# Shaping a nanobody against PagP

The target is the lipid A acyltransferase PagP from Yersinia pseudotuberculosis serotype IB.

Target sequence: DTPSVGVSKGQESLQPAAEGNLWQRLIRNVSLAWNSPHQELYIPVNTWHNRWTYDDEKIASYNERPWGVGYGKYRYDEDNNWHSVYAMAFMDSHNRVEPILGYGYQKMWIPGEREGWRFGAGFTASITARYEYHYIPLPLPLPLISIEYNRLSLQTTYIPGTYNNGNVLFTWIRWQF

Starting nanobody, numbered sequentially along its chain: EVQLVESGGGLVQPGGSLRLSCAASGFTFSLYYMSWVRQAPGKGLEWIGEITPEGDTDYNPSLKSLVTISRDNSKNTLYLQMNSLRAEDTATYYCTAAIHPFPGMGGIFSYWGQGTTVTVSS

A model of the two together, with the target as the first chain:
């Protein structure tokens, strides 16, 4: 191994690159999550429509127990922050599949052991597509919060909106395996 | 620029019928969920119903027998047919449009018209 040989060798390319701009850090964090050996299952639990901004009759027209499942790869970084790349699929009442792909990040507070309680807040950058829109990708950045214990997490997002539109808490369970 | 312009309001006698229209421009009408909402004087907003891009409707159960929502995507127009009108149906009627990114979670990026007033009176 000489310096001239090392110029072309992948050994030097395996070393971590120096910290770059914001987009380079994002791409690195997405890549690290994608290559993680850690996996988790996502199970939707509930959608809660804000009773202050919805008519009772409109809420009654919704199914607040959505059908779906998701899969993600996750990691906790050096500062114990959570990163994930995930895919979810929902079924509407007409048995159409509604896909979501995304990257999630949460800053975590871990008062004790990592296997104990964990609390998080952050965001997801996601893309969704629906049958009604001919599966045209719709980007959807959303906030995240979670309460976690050991392998089990309850995670919630908020979908903003106005009268009878949005203002929904969407909650799922994550199970790490 | 996005515009939703309601028309067809006015004075009608009890028991009468009225058809409201909402002309849409500035967005791809055929991709939006459309809704009708009304507000009686001194009261809060009341959802009347909605119609999907594909034409499926869902109505406020208390109004279902009195109203029909339809759309014509070729004319970028939403309609509300109201029958057997009563004094309590006096209100300003609004047209709204939204994108629904997820099943069962309502819409985002909602647009509202200025409203058209319907008065039901002898």
């Amino acid at each position: 191994d000489t310096p001239s040989v090392g110029v072309s060798k992948g050994q030097e390319s395996l070393q971590p690159a120096a910290e770059g701009n914001l987009w380079q850090r994002l791409i690195r964090n997405v890549s690290l999550a994608w290559n993680s050996p850690h996996q988790e299952l996502y199970i939707p639990v509930n959608t809660w429509h804000n009773r202050w901004t919805y008519d009772d009759e409109k809420i009654a027209s919704y199914n607040e127990r959505p059908w779906g499942v998701g899969y993600g790869k996750y990691r906790y970084d050096e500062d114990n922050n959570w990163h994930s790349v995930y895919a979810m699929a929902f079924m509407d009442s007409h048995n159409r599949v509604e896909p979501i792909l995304g990257y999630g990040y949460q800053k975590m507070w871990i008062p004790g052991e990592r296997e104990g309680w964990r609390f998080g807040a952050g965001f997801t950058a996601s893309i969704t597509a629906r049958y009604e829109y001919h599966y045209i990708p719709l980007p959807l950045p959303l906030p995240l919060i979670s309460i976690e214990y050991n392998r089990l997490s309850l995670q919630t997002t908020y979908i903003p909106g106005t009268y009878n539109n949005g203002n929904v808490l969407f909650t799922w369970i994550r199970w790490q395996f | 620029e996005v515009q939703l312009v309601e028309s067809g309001g006015g004075l009608v006698q009890p028991g009468g019928s009225l058809r409201l229209s909402c002309a849409a421009s500035g967005f791809t009408f055929s991709l939006y969920y459309m809704s009708w909402v009304r507000q009686a004087p001194g009261k809060g907003l009341e959802w009347i119903g909605e119609i999907t891009p594909e034409g499926d409707t869902d109505y406020n159960p208390s109004l279902k027998s009195l109203v029909t929502i339809s759309r014509d995507n070729s004319k970028n127009t939403l309609y509300l047919q109201m029958n057997s009108l009563r004094a309590e149906d006096t209100a300003t009627y609004y047209c709204t449009a939204a994108i629904h990114p997820f099943p069962g979670m309502g819409g985002i990026f909602s647009y509202w018209g200025q409203g058209t007033t319907v008065t039901v009176s002898s």

All structures and outcomes here are computed predictions rather than measurements, and real binding may differ.

## The CDR3 and CDR2 loops

Step 1. What happens when the binder's CDR3 takes the mutations His100 to Arg and Gly106 to Pro?

Result: The design ranks as poorly as the starting nanobody, which remains the baseline. Neither has a reliable position on PagP, so there are no contacts to compare.

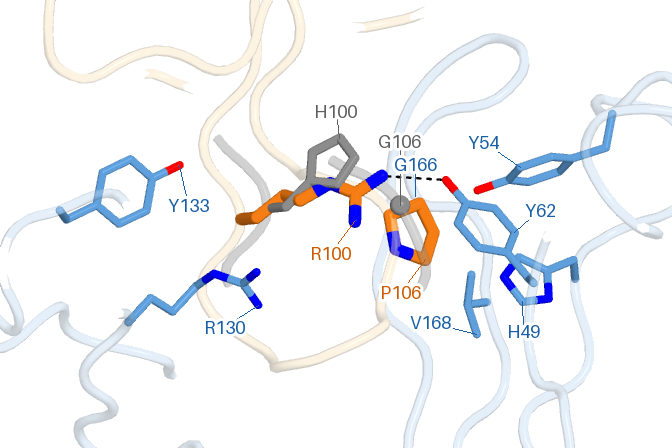
Binder His100 to Arg and Gly106 to Pro, old side chains in gray and new in orange, with target His49, Arg130 and Tyr133 in blue. Each close-up shows one of several predicted models, with close polar atoms joined by dashes; some don't hold up in repeat predictions, and the text doesn't count them.

Step 2. What about Asp58 to Tyr in CDR2, with His100 to Gly in CDR3?

Result: The ranking stays equally low. An added ring and a more flexible CDR3 leave the binding mode unresolved.

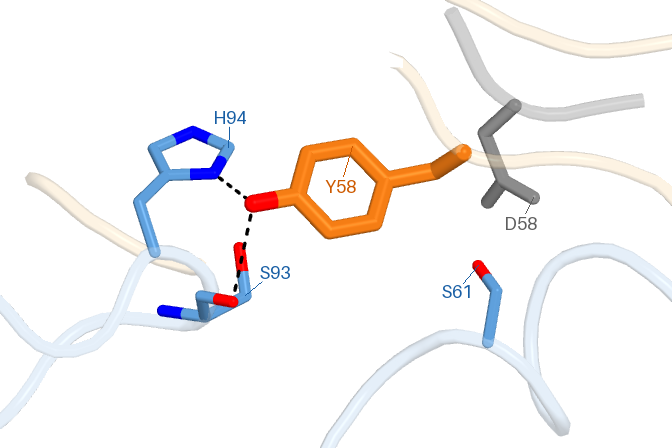
Binder Asp58 to Tyr, with target Ser61, Ser93 and His94.

Step 3. How does Gly107 to Ser in CDR3 fare?

Result: It ranks level with the baseline. Serine offers a hydroxyl, but the complex is too uncertain to assign it a partner.

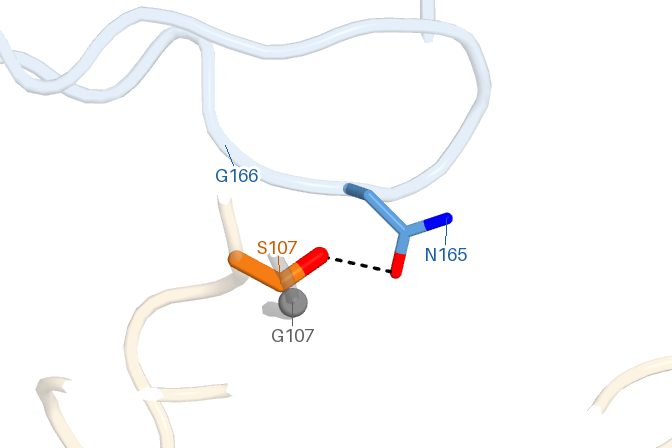
Binder Gly107 to Ser, with target Asn165 and Gly166.

Step 4. What does Ile99 to Tyr do in CDR3?

Result: No improvement is predicted. With a larger, aromatic side chain here, the nanobody still lacks a convincing placement.

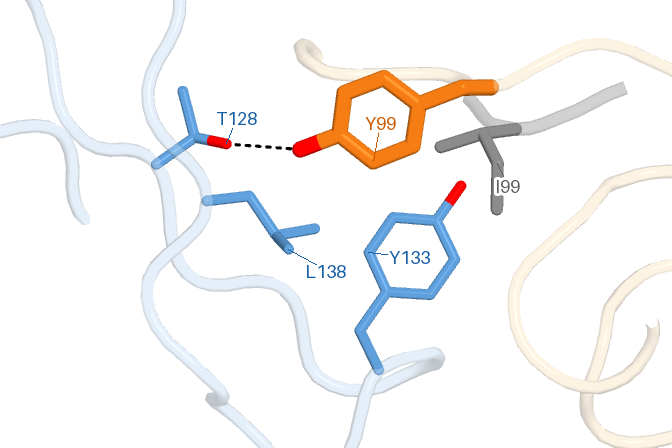
Binder Ile99 to Tyr, with target Thr128, Tyr133 and Leu138.

Step 5. What if His100 to Glu puts an acid in CDR3?

Result: It ranks just as poorly. None of the designs with arginine, glycine or glutamate here settles on PagP.

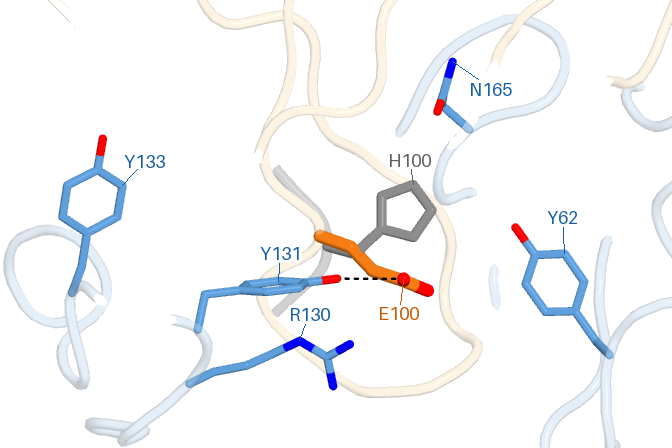
Binder His100 to Glu, with target Tyr62, Arg130 and Tyr133.

Step 6. How does Asp58 to Tyr in CDR2 behave alone?

Result: The ranking is unchanged. Exchanging this charge for a ring gives no dependable complex, whether or not the binder keeps His100.

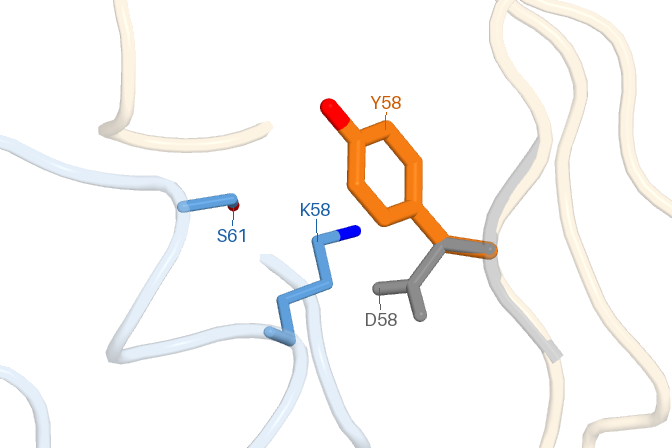
Binder Asp58 to Tyr, with the old binder superimposed on the new pose, and target Lys58 and Ser61.

Step 7. What follows from Pro103 to Asp in CDR3?

Result: It ranks no higher or lower. Replacing the rigid ring with a carboxylate leaves the placement uncertain, and the starting nanobody stays the baseline.

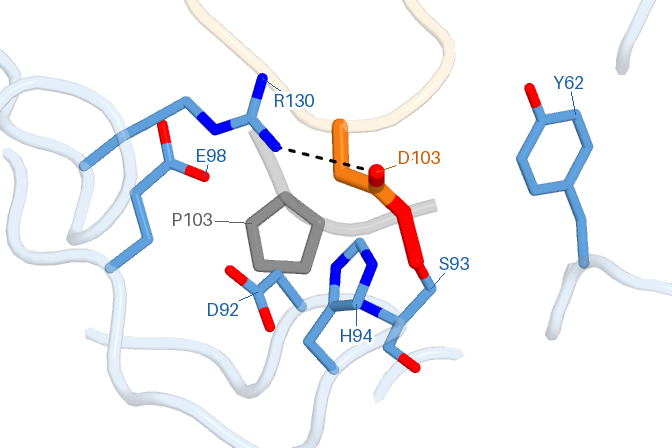
Binder Pro103 to Asp, with target Asp92, Ser93, Glu98 and Arg130.

Step 8. What happens with Glu54 to Val in CDR2 and Gly104 to Phe in CDR3?

Result: This design is expected to be a stronger binder and becomes the baseline. A defined complex appears, with binder Val54 against target Glu132, and binder Phe104 among target Thr47, Pro66, Phe90 and Phe170. Valine may relieve repulsion between acids while the ring covers a largely nonpolar patch, but this step cannot separate their effects.

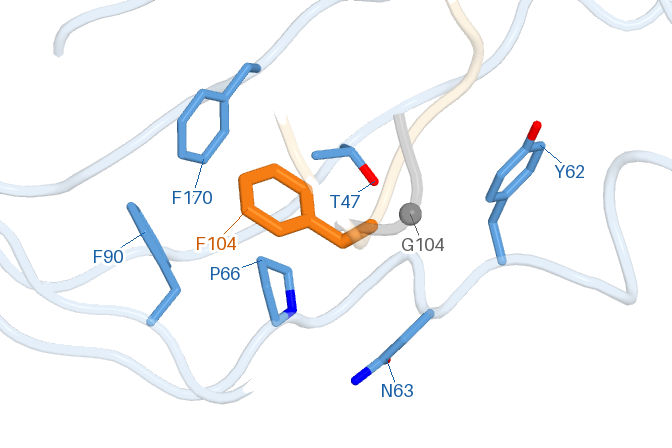
Binder Gly104 to Phe, with target Thr47, Pro66, Phe90 and Phe170.

## The middle and base of CDR3, with neighboring loops

Step 9. What comes of Asp56 to Thr in CDR2 with Phe102 to Arg in CDR3?

Result: The pair ranks far lower and is dropped. In the baseline, binder Asp56 lies near the similarly charged target Glu132, and binder Phe102 rests on target Ile100, Thr128, Leu140 and Ile159. The mutant can no longer be placed reliably. A charge on that mostly hydrophobic surface is a plausible cause, though neither mutation is tested alone.

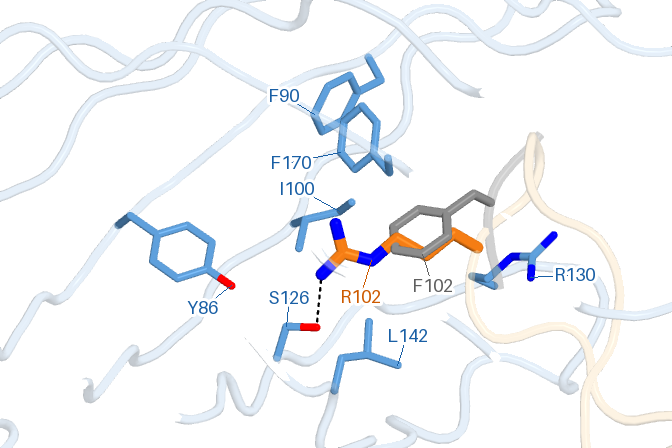
Binder Phe102 to Arg, with target Phe90, Ile100, Arg130 and Phe170.

Step 10. How does Ser110 to Gln, at the base of CDR3, compare?

Result: It is predicted to strengthen binding and is carried forward. Like serine, glutamine hydrogen-bonds to target Thr162 and touches Asn165. It also bonds to the backbone of target Tyr163, so its longer reach probably explains the gain.

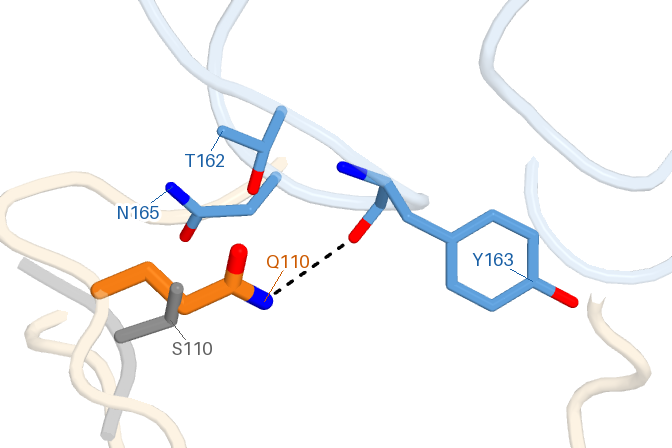
Binder Ser110 to Gln, with target Thr162, Tyr163 and Asn165.

Step 11. What about Glu50 to Asp in CDR2 with Phe104 to Tyr in CDR3?

Result: The design is predicted to bind more weakly, so the baseline stands. Binder Asp50 preserves the salt bridge with target Lys58. Binder Tyr104 leaves target Thr47, Phe90 and Phe170 and hydrogen-bonds to the target backbone at Met91 and Ser93. Its hydroxyl may draw the ring off the nonpolar patch, although the shorter acid and shifts elsewhere could also matter.

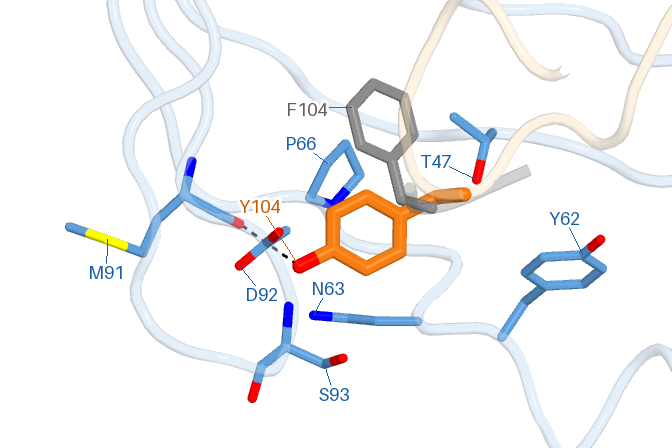
Binder Phe104 to Tyr, with target Thr47, Pro66, Met91 and Ser93.

Step 12. What if Tyr33 to Val in CDR1 joins Phe104 to Leu and Gly107 to Thr in CDR3?

Result: Together they are predicted to impair binding greatly, and none is kept. In the baseline, binder Tyr33 hydrogen-bonds to target Arg130 and Glu132, binder Phe104 covers its patch, and binder Gly107 bonds backbone to backbone with target Gly166. The mutant has no trustworthy arrangement. Lost aromatic surface, or a branched residue crowding the backbone pairing, could be responsible.

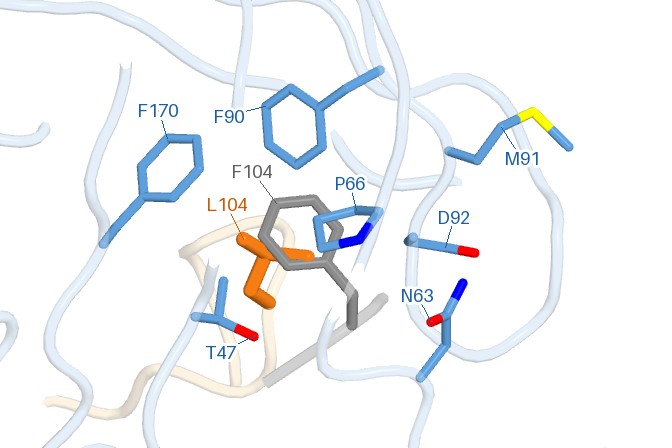
Binder Phe104 to Leu, with target Thr47, Pro66, Phe90 and Phe170.

Step 13. How do Tyr33 to Phe in CDR1, Thr52 to Ser in CDR2 and Pro103 to Asp in CDR3 fare together?

Result: The design ranks higher, and all three enter the baseline. Binder Phe33 gives up tyrosine's hydrogen bonds but lies against target Arg130, Glu132 and Tyr133. Binder residue 52 only grazes target Glu132, before and after.

Where binder Pro103 simply touched target Asp92, Glu98 and Arg130, aspartate forms a salt bridge with Arg130 and hydrogen-bonds to Ser93 and, through its own backbone, Glu98. These polar contacts may drive the gain, but the mutations are not separated. The same aspartate does not help in step 7, so it may need an already seated loop.

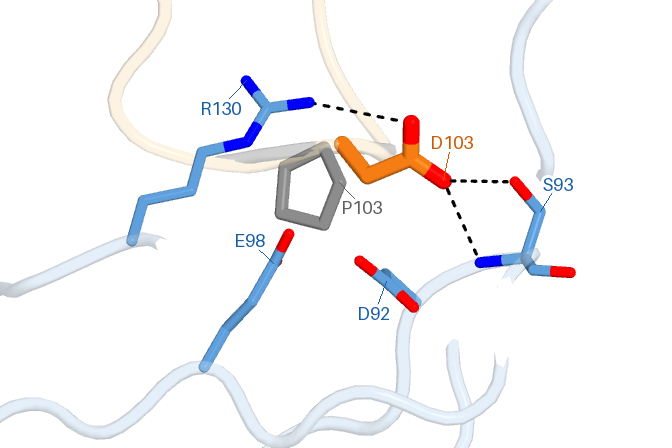
Binder Pro103 to Asp, with target Asp92, Ser93, Glu98 and Arg130.

## Along CDR3

Step 14. What does His100 to Pro do to the binder?

Result: It ranks about the same, and histidine stays. Both residues hydrogen-bond through their backbone to target Arg130 and Tyr133, which may be why the side chain matters little.

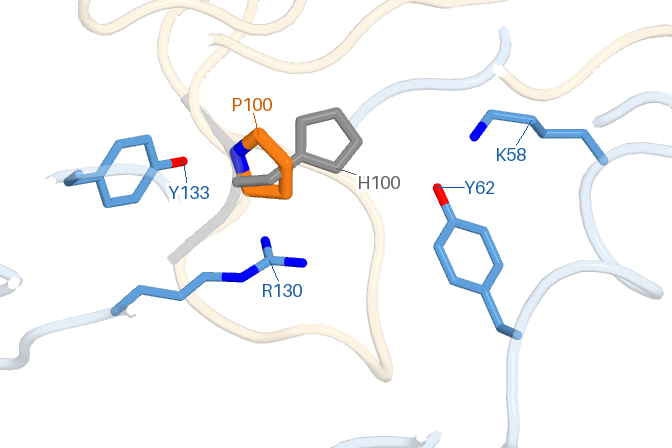
Binder His100 to Pro, with target Tyr62, Arg130 and Tyr133.

Step 15. What is the effect of Gln110 to Glu in the binder?

Result: Weaker binding is predicted, so glutamine stays. Glutamate hydrogen-bonds to target Thr162 and Asn165 but loses the bond to the Tyr163 backbone, perhaps because a carboxylate cannot donate a hydrogen as an amide can. Serine also lacks that bond and also ranks below glutamine.

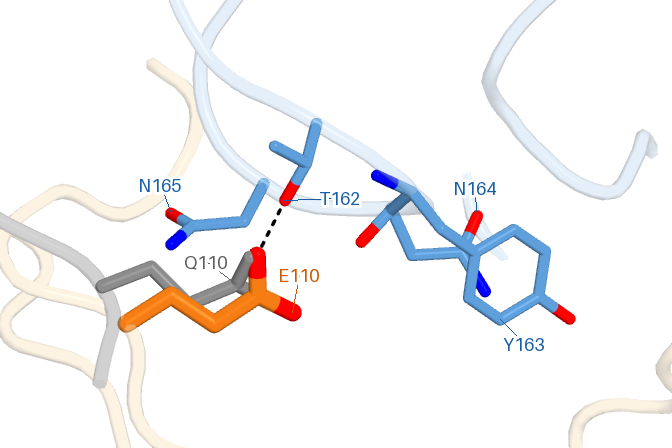
Binder Gln110 to Glu, with target Thr162, Tyr163 and Asn165.

Step 16. What happens with Phe104 to Gly, restoring the binder's original residue?

Result: This is expected to be a weaker binder, and phenylalanine is retained. Glycine makes a backbone hydrogen bond to target His49, but the contacts with target Thr47, Pro66, Phe90 and Phe170 vanish. This single mutation isolates a contribution from binder Phe104, most likely through the surface its ring buries.

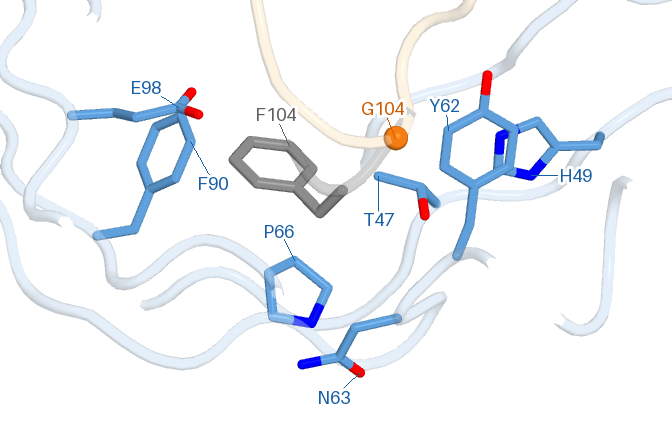
Binder Phe104 to Gly, with target Thr47, His49, Pro66 and Phe90.

Step 17. How does Ala98 to Asn, near the start of CDR3, compare?

Result: The design is predicted to bind more tightly and becomes the baseline. Alanine scarcely reaches target Asn165, whereas asparagine hydrogen-bonds to it, suggesting that a longer, polar side chain suits this loop.

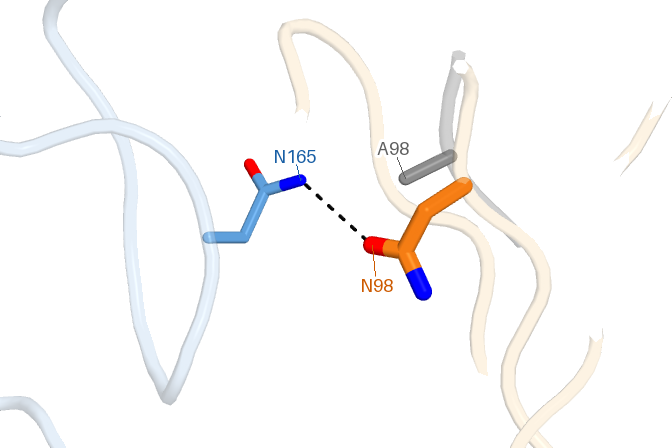
Binder Ala98 to Asn, with target Asn165.

## The whole interface

The best design carries Tyr33 to Phe, Thr52 to Ser, Glu54 to Val, Ala98 to Asn, Pro103 to Asp, Gly104 to Phe and Ser110 to Gln. It ranks far higher than the start, and its interface is predicted with moderate confidence.

Final sequence: EVQLVESGGGLVQPGGSLRLSCAASGFTFSLYFMSWVRQAPGKGLEWIGEISPVGDTDYNPSLKSLVTISRDNSKNTLYLQMNSLRAEDTATYYCTANIHPFDFMGGIFQYWGQGTTVTVSS

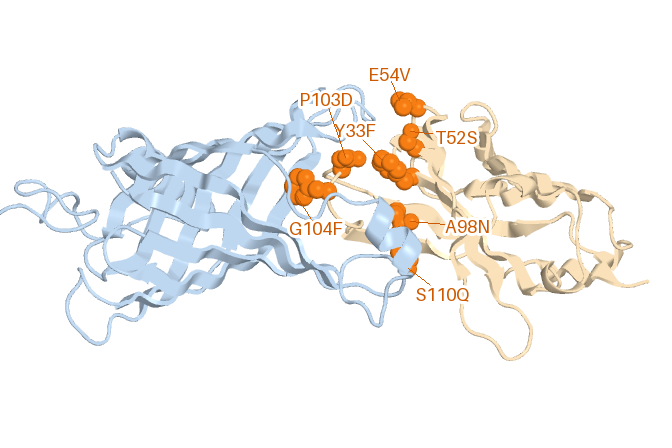
The final complex, with PagP in pale blue, the nanobody in pale orange and side chains that differ from the start as orange spheres.

The predictions favor a CDR3 with a hydrophobic center. Binder Phe102, Phe104 and Met105 cover the target strands around Phe90, Ile100, Ile159 and Phe170, with the clearest evidence for Phe104. Around them, polar groups need matching partners: aspartate at binder position 103 for target Arg130, and neutral amides at binder positions 98 and 110 for the target loop from Thr162 to Asn165.

At the edges, the favored design sets binder Phe33 and Val54 against target Glu132 and pairs binder Glu50 with target Lys58. Framework residues Val37, Leu45 and Trp112 surround target Tyr163, though no step tests them. Binder position 100 makes its contacts through the backbone and accepts histidine or proline.

In the binder, the predictions argue against glycine at 104 and glutamate at 110. Less certainly, because these mutations come in combinations, they disfavor arginine at 102, tyrosine or leucine at 104, valine at 33 and threonine in place of Gly107.